# Side-chain replacements in a nanobody directed at a RelE/ParE family toxin

The chosen site on this type II toxin-antitoxin system RelE/ParE family toxin posed a mixed chemical problem. Its helices placed nonpolar side chains among arginine, lysine and glutamate, and a neighbouring strand offered backbone hydrogen bonds. A binder had to cover the greasy surface while accommodating the polar groups around it. Every structure and binding outcome described here was predicted by computation, and none was measured.

Target sequence: MAYYVEWSPRARQVLRSMEKDLAERIASKVMDIQFAPYHFVEKLIGENAWRMRVGDYRVILDINEPEKKIEVLELGHRKNIYKK

Starting nanobody: QVQLQESGGGLVQPGGSLRLSCAASGLSIIFYLMGWFRQAPGKEREFVAMINWNGGSTDYADSVKGRFTISRDNGKNTVYLQMDSLKPEDTAVYYCAADDNFSRRVLRESDVDSWGQGTQVTVSS

In silico complex, binder last:
Amino acid sequence: MAYYVEWSPRARQVLRSMEKDLAERIASKVMDIQFAPYHFVEKLIGENAWRMRVGDYRVILDINEPEKKIEVLELGHRKNIYKK
Amino acid sequence: QVQLQESGGGLVQPGGSLRLSCAASGLSIIFYLMGWFRQAPGKEREFVAMINWNGGSTDYADSVKGRFTISRDNGKNTVYLQMDSLKPEDTAVYYCAADDNFSRRVLRESDVDSWGQGTQVTVSS
């Protein structure tokens, strides 16, 4: 049973700014979560959001369980993801 | 903005084959939903085929299923349309299309961000 994965405009923009091989690896790993989302993600405490790690990068996600939908909200290097 | 250039069109007899190429420049197509549309004289442009960002999912118009195959080579920044068992009704200008929202699963004409200039395919005896 697969979830629908959608990428926000901001997350897509970040992917396009990365080196190609890295961006492809990250995108592929994120798309794989559609089959077992909770296996790969951590709930962020105090927020209605989830986090996934891919090497030095962090992916911030929303999981809408009723609609079986995952939205990739943000993507960035672990040093930069929380700066705003 | 990605720029698209089609090639490989031409004149072919019924039952023949052609391979169209869509070379992209300006930007990498790795995170684009790519596809082909076609327009015969006096008709509206219609969907032909689409392929998702990594090649894992494809879709085709019913009129070309089993005869046309879309593929992509992200390393060469190129999309292909292999057209086999061509029929006179396949005669049209074929357009390459790109949608920058690569997570979509359907390629709609209204969602296309970039179009190629088109390449003519003529199937006639």

Residues were numbered sequentially along each chain, without an antibody numbering scheme. In the starting model, the binder's CDR1 and CDR2 lay against the target's helices, while CDR3 reached both helix and strand. Each variant was built on the best design available at the time, called the current lead, and compared with it.

## F to M at position 102

Replacing F with M at position 102 in CDR3 was predicted to diminish binding, so the starting design remained the current lead. The phenylalanine had packed against target W7, R12 and L15, whereas the variant could not be placed with confidence. A flexible methionine probably covered this patch less well than a flat, rigid ring.

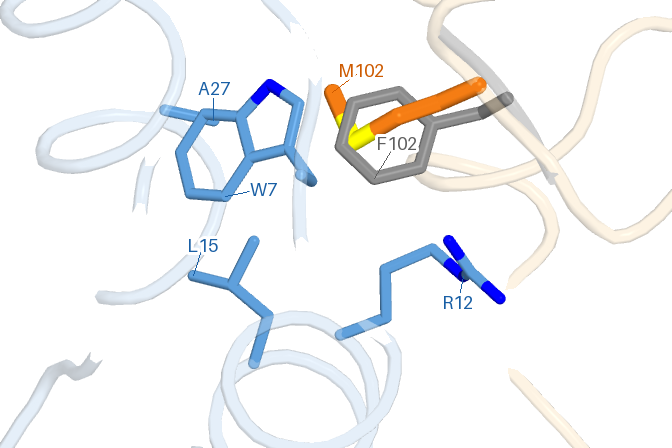
F to M at binder position 102 near target W7, R12 and L15, with the old side chain in gray, the new one in orange and target residues in blue. Here and below, any dashes link polar atoms that lie close in one sampled model; some don't hold up in repeat predictions, and the text doesn't count them.

## F to Y at position 31 and Y to F at position 32

With F to Y at position 31 and Y to F at position 32, both in CDR1, the modelled interface deteriorated, and the pair was dropped. Binder F31 had rested on target L15, A23 and A27, while binder Y32 only grazed target R16. No reliable pose emerged. A hydroxyl facing that nonpolar patch may have been costly, although neither replacement was tested alone.

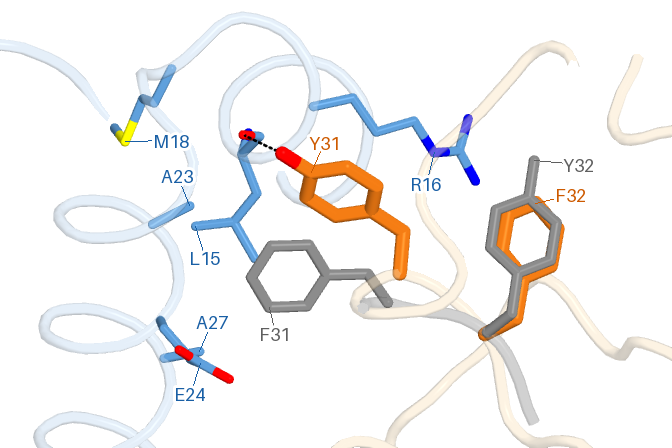
F to Y at position 31 and Y to F at position 32, with target L15, R16, A23 and A27.

## F to L at position 31

The replacement of F with L at position 31 was predicted to boost binding, and this variant became the current lead. Leucine kept the contact with target L15 but no longer reached A23 or A27. Elsewhere, binder D100 gained packing against target R16. The loops may have settled differently, but the contacts did not clearly explain the gain.

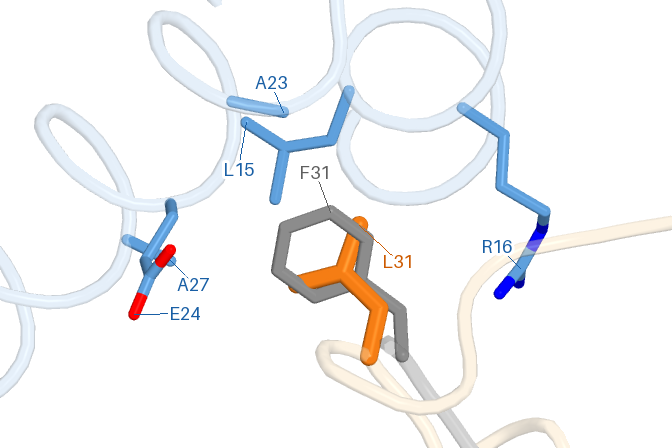
F to L at position 31, with target L15, R16, A23 and A27.

## Y to R at position 32 and R to Y at position 105

Combining Y to R at position 32 in CDR1 with R to Y at position 105 in CDR3 was predicted to be harmful, and neither was retained. Binder Y32 had lain at the fringe of target R16, and binder R105 had packed on target Y4. The variant's placement was uncertain. Repulsion from R16 and disturbed packing on Y4 were both plausible causes.

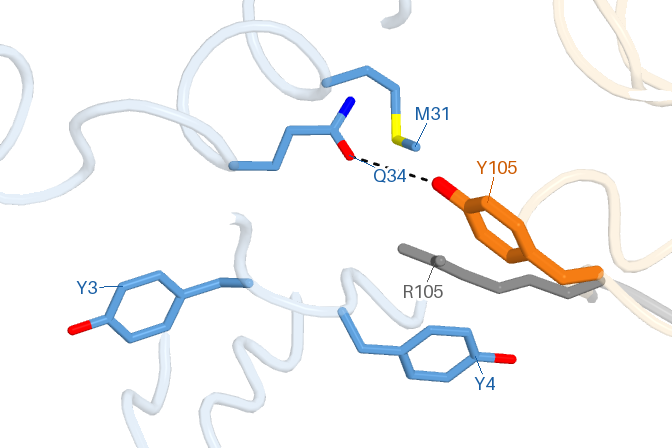
R to Y at position 105, with target Y3, Y4, M31 and Q34.

## N to L at position 101

Changing N to L at position 101 in CDR3 was predicted to diminish binding greatly, leaving the current lead in place. The asparagine had both packed against and hydrogen-bonded to target R12. Leucine is similar in size but has no polar group, and the model found no convincing pose for it. This suggested that the position needed a side chain capable of hydrogen bonding.

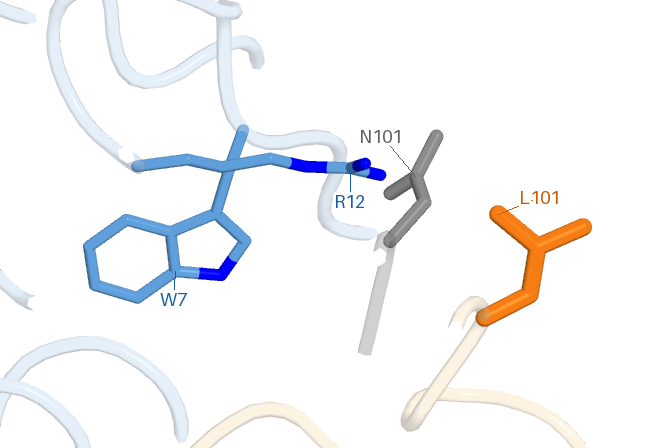
N to L at position 101, with target W7 and R12.

## L to F at position 31 and F to A at position 102

The modelled interface deteriorated sharply with L to F at position 31 and F to A at position 102, and the variant was discarded. Binder L31 had touched target L15, and binder F102 had covered W7, R12 and L15. No dependable pose remained. Restoring F31 only undid the earlier gain, so the further loss probably came from cutting the ring at position 102 back to a methyl group.

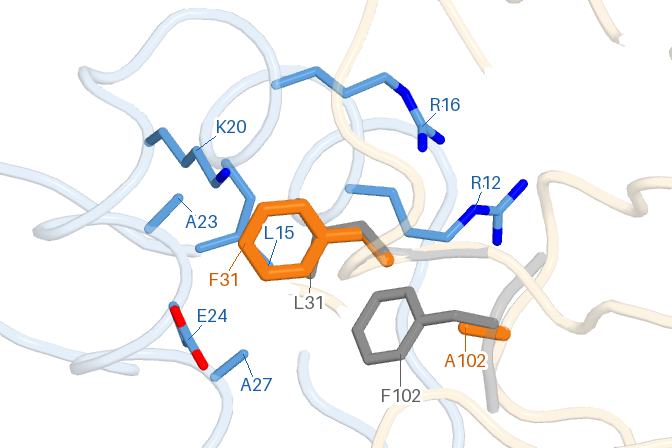
L to F at position 31 and F to A at position 102, laid onto the earlier design's pose, with target R12, L15, A23 and A27.

## I to L at position 30 and N to D at position 101

Together, I to L at position 30 in CDR1 and N to D at position 101 were predicted to diminish binding, and the current lead stood. Binder L30 kept the isoleucine's contact with target E24 but lost K20. Binder D101 still packed on target R12, with a salt bridge in place of the hydrogen bond. Packing on target R16 was gained by binder L31 and lost by D100. The new charge pair was evidently not enough to make the combination favorable.

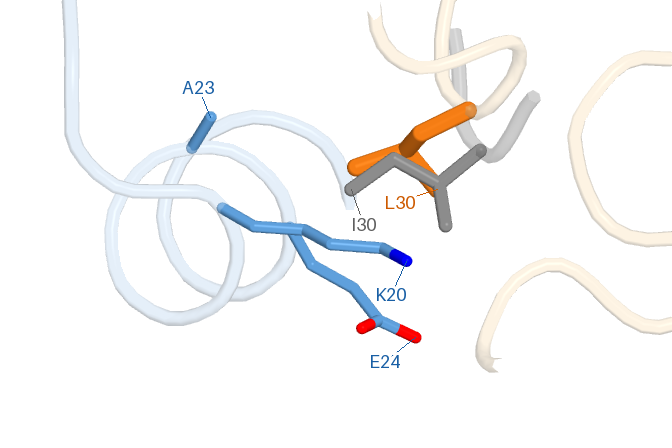
I to L at position 30, with target K20, A23 and E24.

## D to W at position 100 and N to D at position 101

Pairing D to W at position 100 with N to D at position 101, both in CDR3, was predicted to be very harmful, and both were rejected. Binder D100 had packed on target R16 and shared a backbone hydrogen bond with it, while N101 engaged target R12. The variant could not be positioned reliably. Since D101 had been accommodated in the preceding model, crowding by tryptophan was the likelier cause.

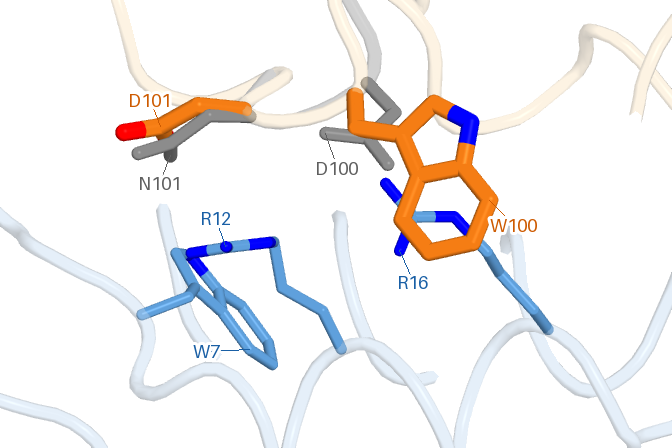
D to W at position 100 and N to D at position 101, with target W7, R12 and R16.

## I to E at position 30

On replacing I with E at position 30, the modelled interface deteriorated severely, so isoleucine stayed. It had packed against target K20 and E24, whose side chains have nonpolar stems beneath their charged tips. The glutamate variant had no well-defined pose. Any attraction to K20 was presumably outweighed by repulsion from E24 and the loss of nonpolar packing.

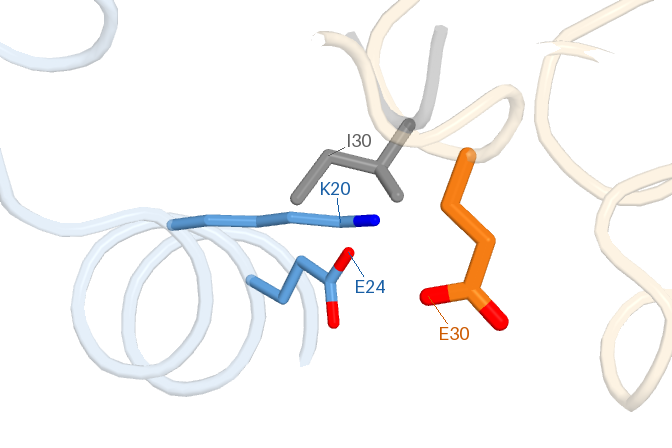
I to E at position 30, with target K20 and E24.

## L to F at position 31 and W to Y at position 53

L to F at position 31, together with W to Y at position 53 in CDR2, was predicted to diminish binding substantially and was not carried forward. Binder L31 had met target L15, and binder W53 had spanned target A27, S28 and M31. The resulting complex was poorly determined. The loss exceeded that expected from restoring F31 alone, suggesting that tyrosine could not replace the broad indole surface.

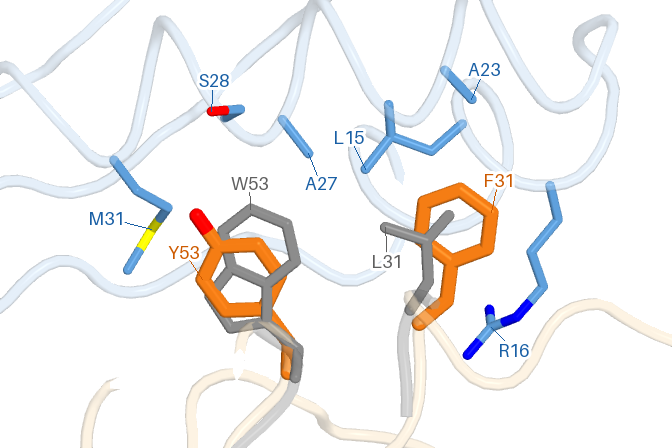
L to F at position 31 and W to Y at position 53, with target L15, A27, S28 and M31.

## S to Y at position 28 and L to M at position 31

Two CDR1 replacements, S to Y at position 28 and L to M at position 31, were predicted to be strongly harmful, and the current lead was kept. Binder S28 had only brushed target K20, while binder L31 packed on target L15. Without a trustworthy pose, the contacts could not show whether the added ring or the more flexible methionine was responsible.

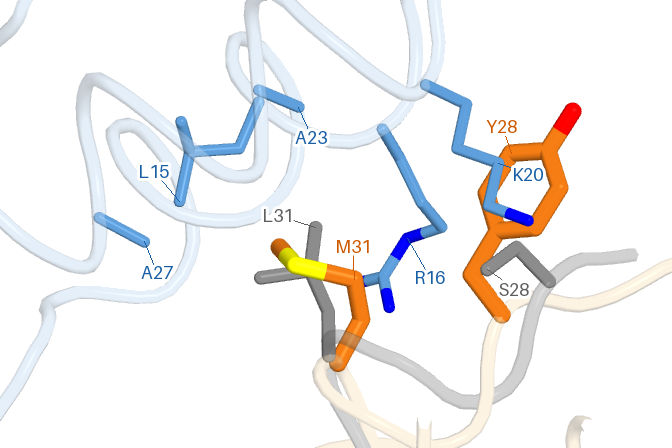
S to Y at position 28 and L to M at position 31, with target L15, R16 and K20.

## N to I at position 101 and S to N at position 103

With N to I at position 101 and S to N at position 103 in CDR3, the modelled interface deteriorated markedly, and the pair was set aside. Binder N101 had hydrogen-bonded to target R12, and binder S103 to the backbone of target W7. The model could not settle on a pose. Isoleucine removed a polar group, as leucine had, and the larger asparagine may also have fitted poorly against the strand.

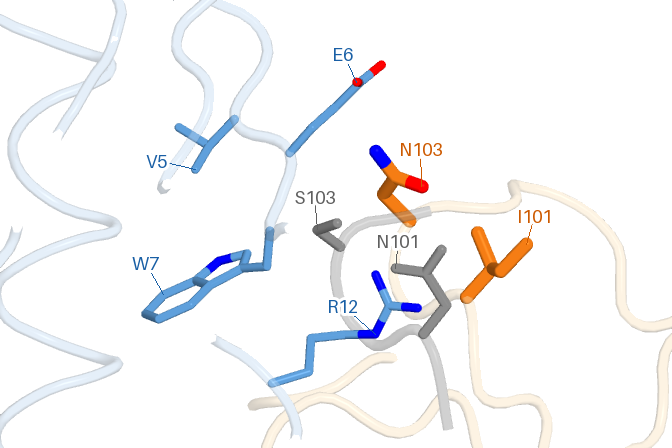
N to I at position 101 and S to N at position 103, with target V5, E6, W7 and R12.

## L to I at position 31 and R to D at position 108

The combination of L to I at position 31 and R to D at position 108 in CDR3 was predicted to diminish binding greatly, so it was abandoned. Binder L31 had packed on target L15, whereas binder R108 had no consistent contact with the target. The variant's orientation was unresolved. Either the shifted branch point or an indirect effect of the charge reversal could have been responsible.

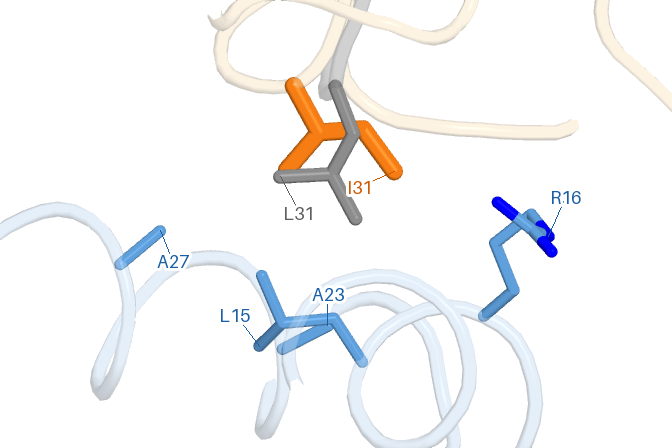
L to I at position 31, with target L15, R16, A23 and A27.

## D to S at position 100 and N to Q at position 101

D to S at position 100 with N to Q at position 101 was predicted to boost binding greatly, and this variant became the current lead. Binder S100 gave up packing on target R16, kept the backbone hydrogen bond to it and added a hydrogen bond to R12. Binder Q101 traded the asparagine's bond to R12 for one to the backbone of target W7, and packed on E6, W7 and R12. Its extra methylene apparently brought the strand within reach. Binder L31 also gained packing on target R16, while binder R105 lost its packing on Y4.

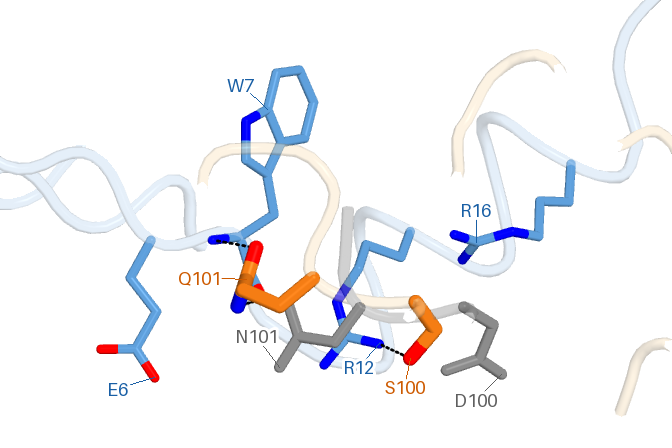
D to S at position 100 and N to Q at position 101, with target E6, W7, R12 and R16.

## S to L at position 28 and L to W at position 31

The modelled interface improved with S to L at position 28 and L to W at position 31, and both entered the current lead. Binder L28 packed on target K20, which serine had scarcely reached and which binder I30 now released. Binder L31 had packed on target L15 and R16, with a backbone hydrogen bond to R16. W31 lacked that bond but extended the packing to A23, E24 and A27, and binder R105 regained target Y4. Broader coverage probably helped, though the two replacements could not be credited separately.

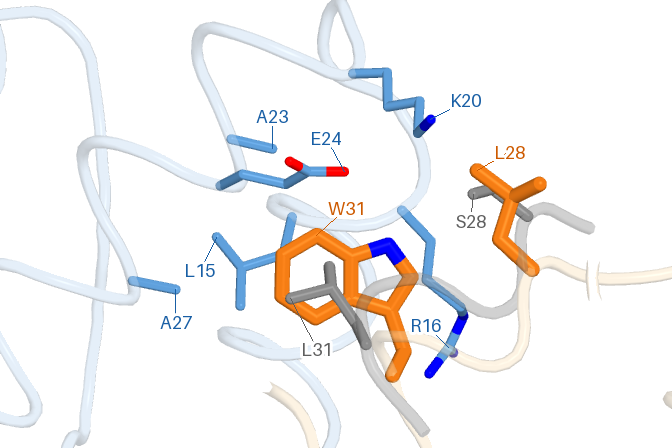
S to L at position 28 and L to W at position 31, with target L15, R16, K20, A23, E24 and A27.

## S to R at position 100 and F to V at position 102

Introducing S to R at position 100 and F to V at position 102 was predicted to be highly harmful, and the current lead was unchanged. Binder S100 by then made only marginal contact with target R12, while F102 still covered W7, R12 and L15. No credible pose was obtained. Arginine would have brought positive charge near two target arginines, and valine removed the ring, so either could have contributed.

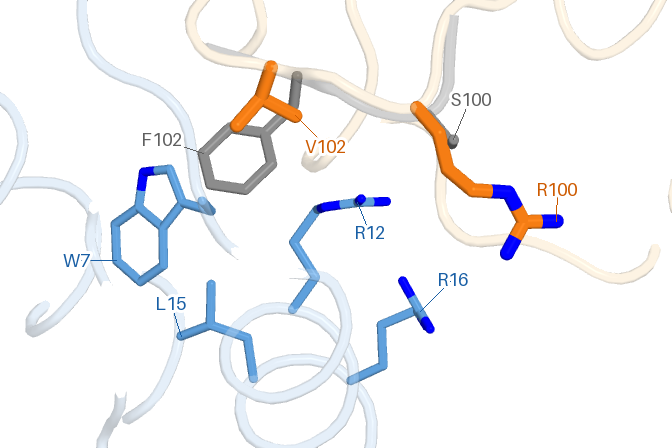
S to R at position 100 and F to V at position 102, laid onto the earlier design's pose, with target W7, R12, L15 and R16.

## Q to N at position 101

Reverting Q to N at position 101 was predicted to diminish binding sharply, so glutamine was retained. It had packed on target E6 and hydrogen-bonded to the backbone of W7, whereas asparagine only skimmed E6, W7 and R12. Binder W31 also lost packing on target E24, and binder S103 on target V5. Because the amide group was preserved, this single replacement pointed to side-chain length as important.

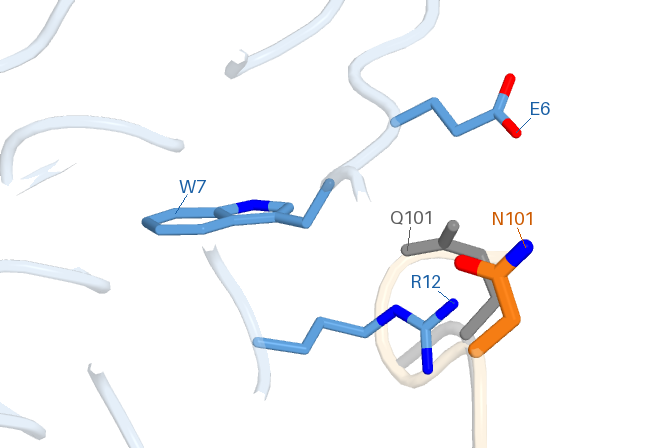
Q to N at position 101, with target E6, W7 and R12.

## The final design and what the target asked of a binder

The best design carried S to L at position 28, F to W at position 31 (by way of L), D to S at position 100 and N to Q at position 101. Its modelled interface was much improved over the start, and was predicted with moderate confidence.

Final nanobody: QVQLQESGGGLVQPGGSLRLSCAASGLLIIWYLMGWFRQAPGKEREFVAMINWNGGSTDYADSVKGRFTISRDNGKNTVYLQMDSLKPEDTAVYYCAADSQFSRRVLRESDVDSWGQGTQVTVSS

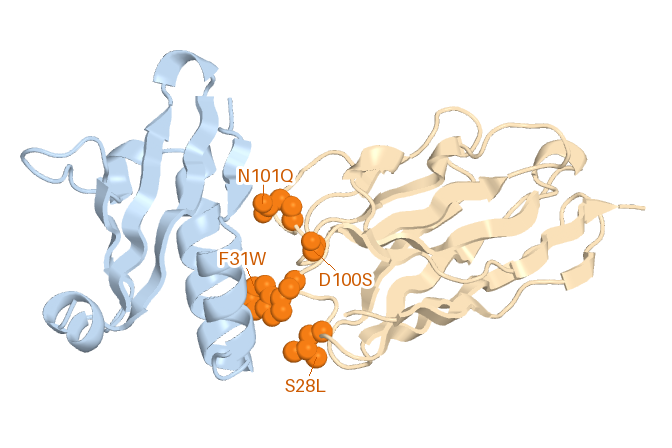
The whole final complex, with the target in pale blue, the binder in pale orange and side chains that differ from the start as orange spheres.

Along the helices, the predictions favored nonpolar coverage. Binder L28 and I30 lay on target K20 and E24, W31 stretched from target L15 to A27, and W53 covered target A27, S28 and M31. Size alone did not explain position 31, since leucine had also surpassed phenylalanine. Binder F102 joined the helix and strand surfaces, and every variant lacking its ring fared worse.

Along the strand, the predictions favored polar side chains able to reach the target's backbone. Binder Q101 hydrogen-bonded to target W7, S103 to V5, and R105 to Y3, with R105 also packing on Y4 and bonding to Q34. A small serine at position 100 was compatible with this arrangement.

The clearest replacements to avoid, because they were tested singly, were glutamate at binder position 30, methionine at 102, and leucine or the shorter amide at 101. Bulky residues at 100 and tyrosine at 53 were disfavored only in combinations. Overall, the predictions favored broad aromatic and aliphatic packing on the helices, joined to a glutamine long enough to bond to the strand.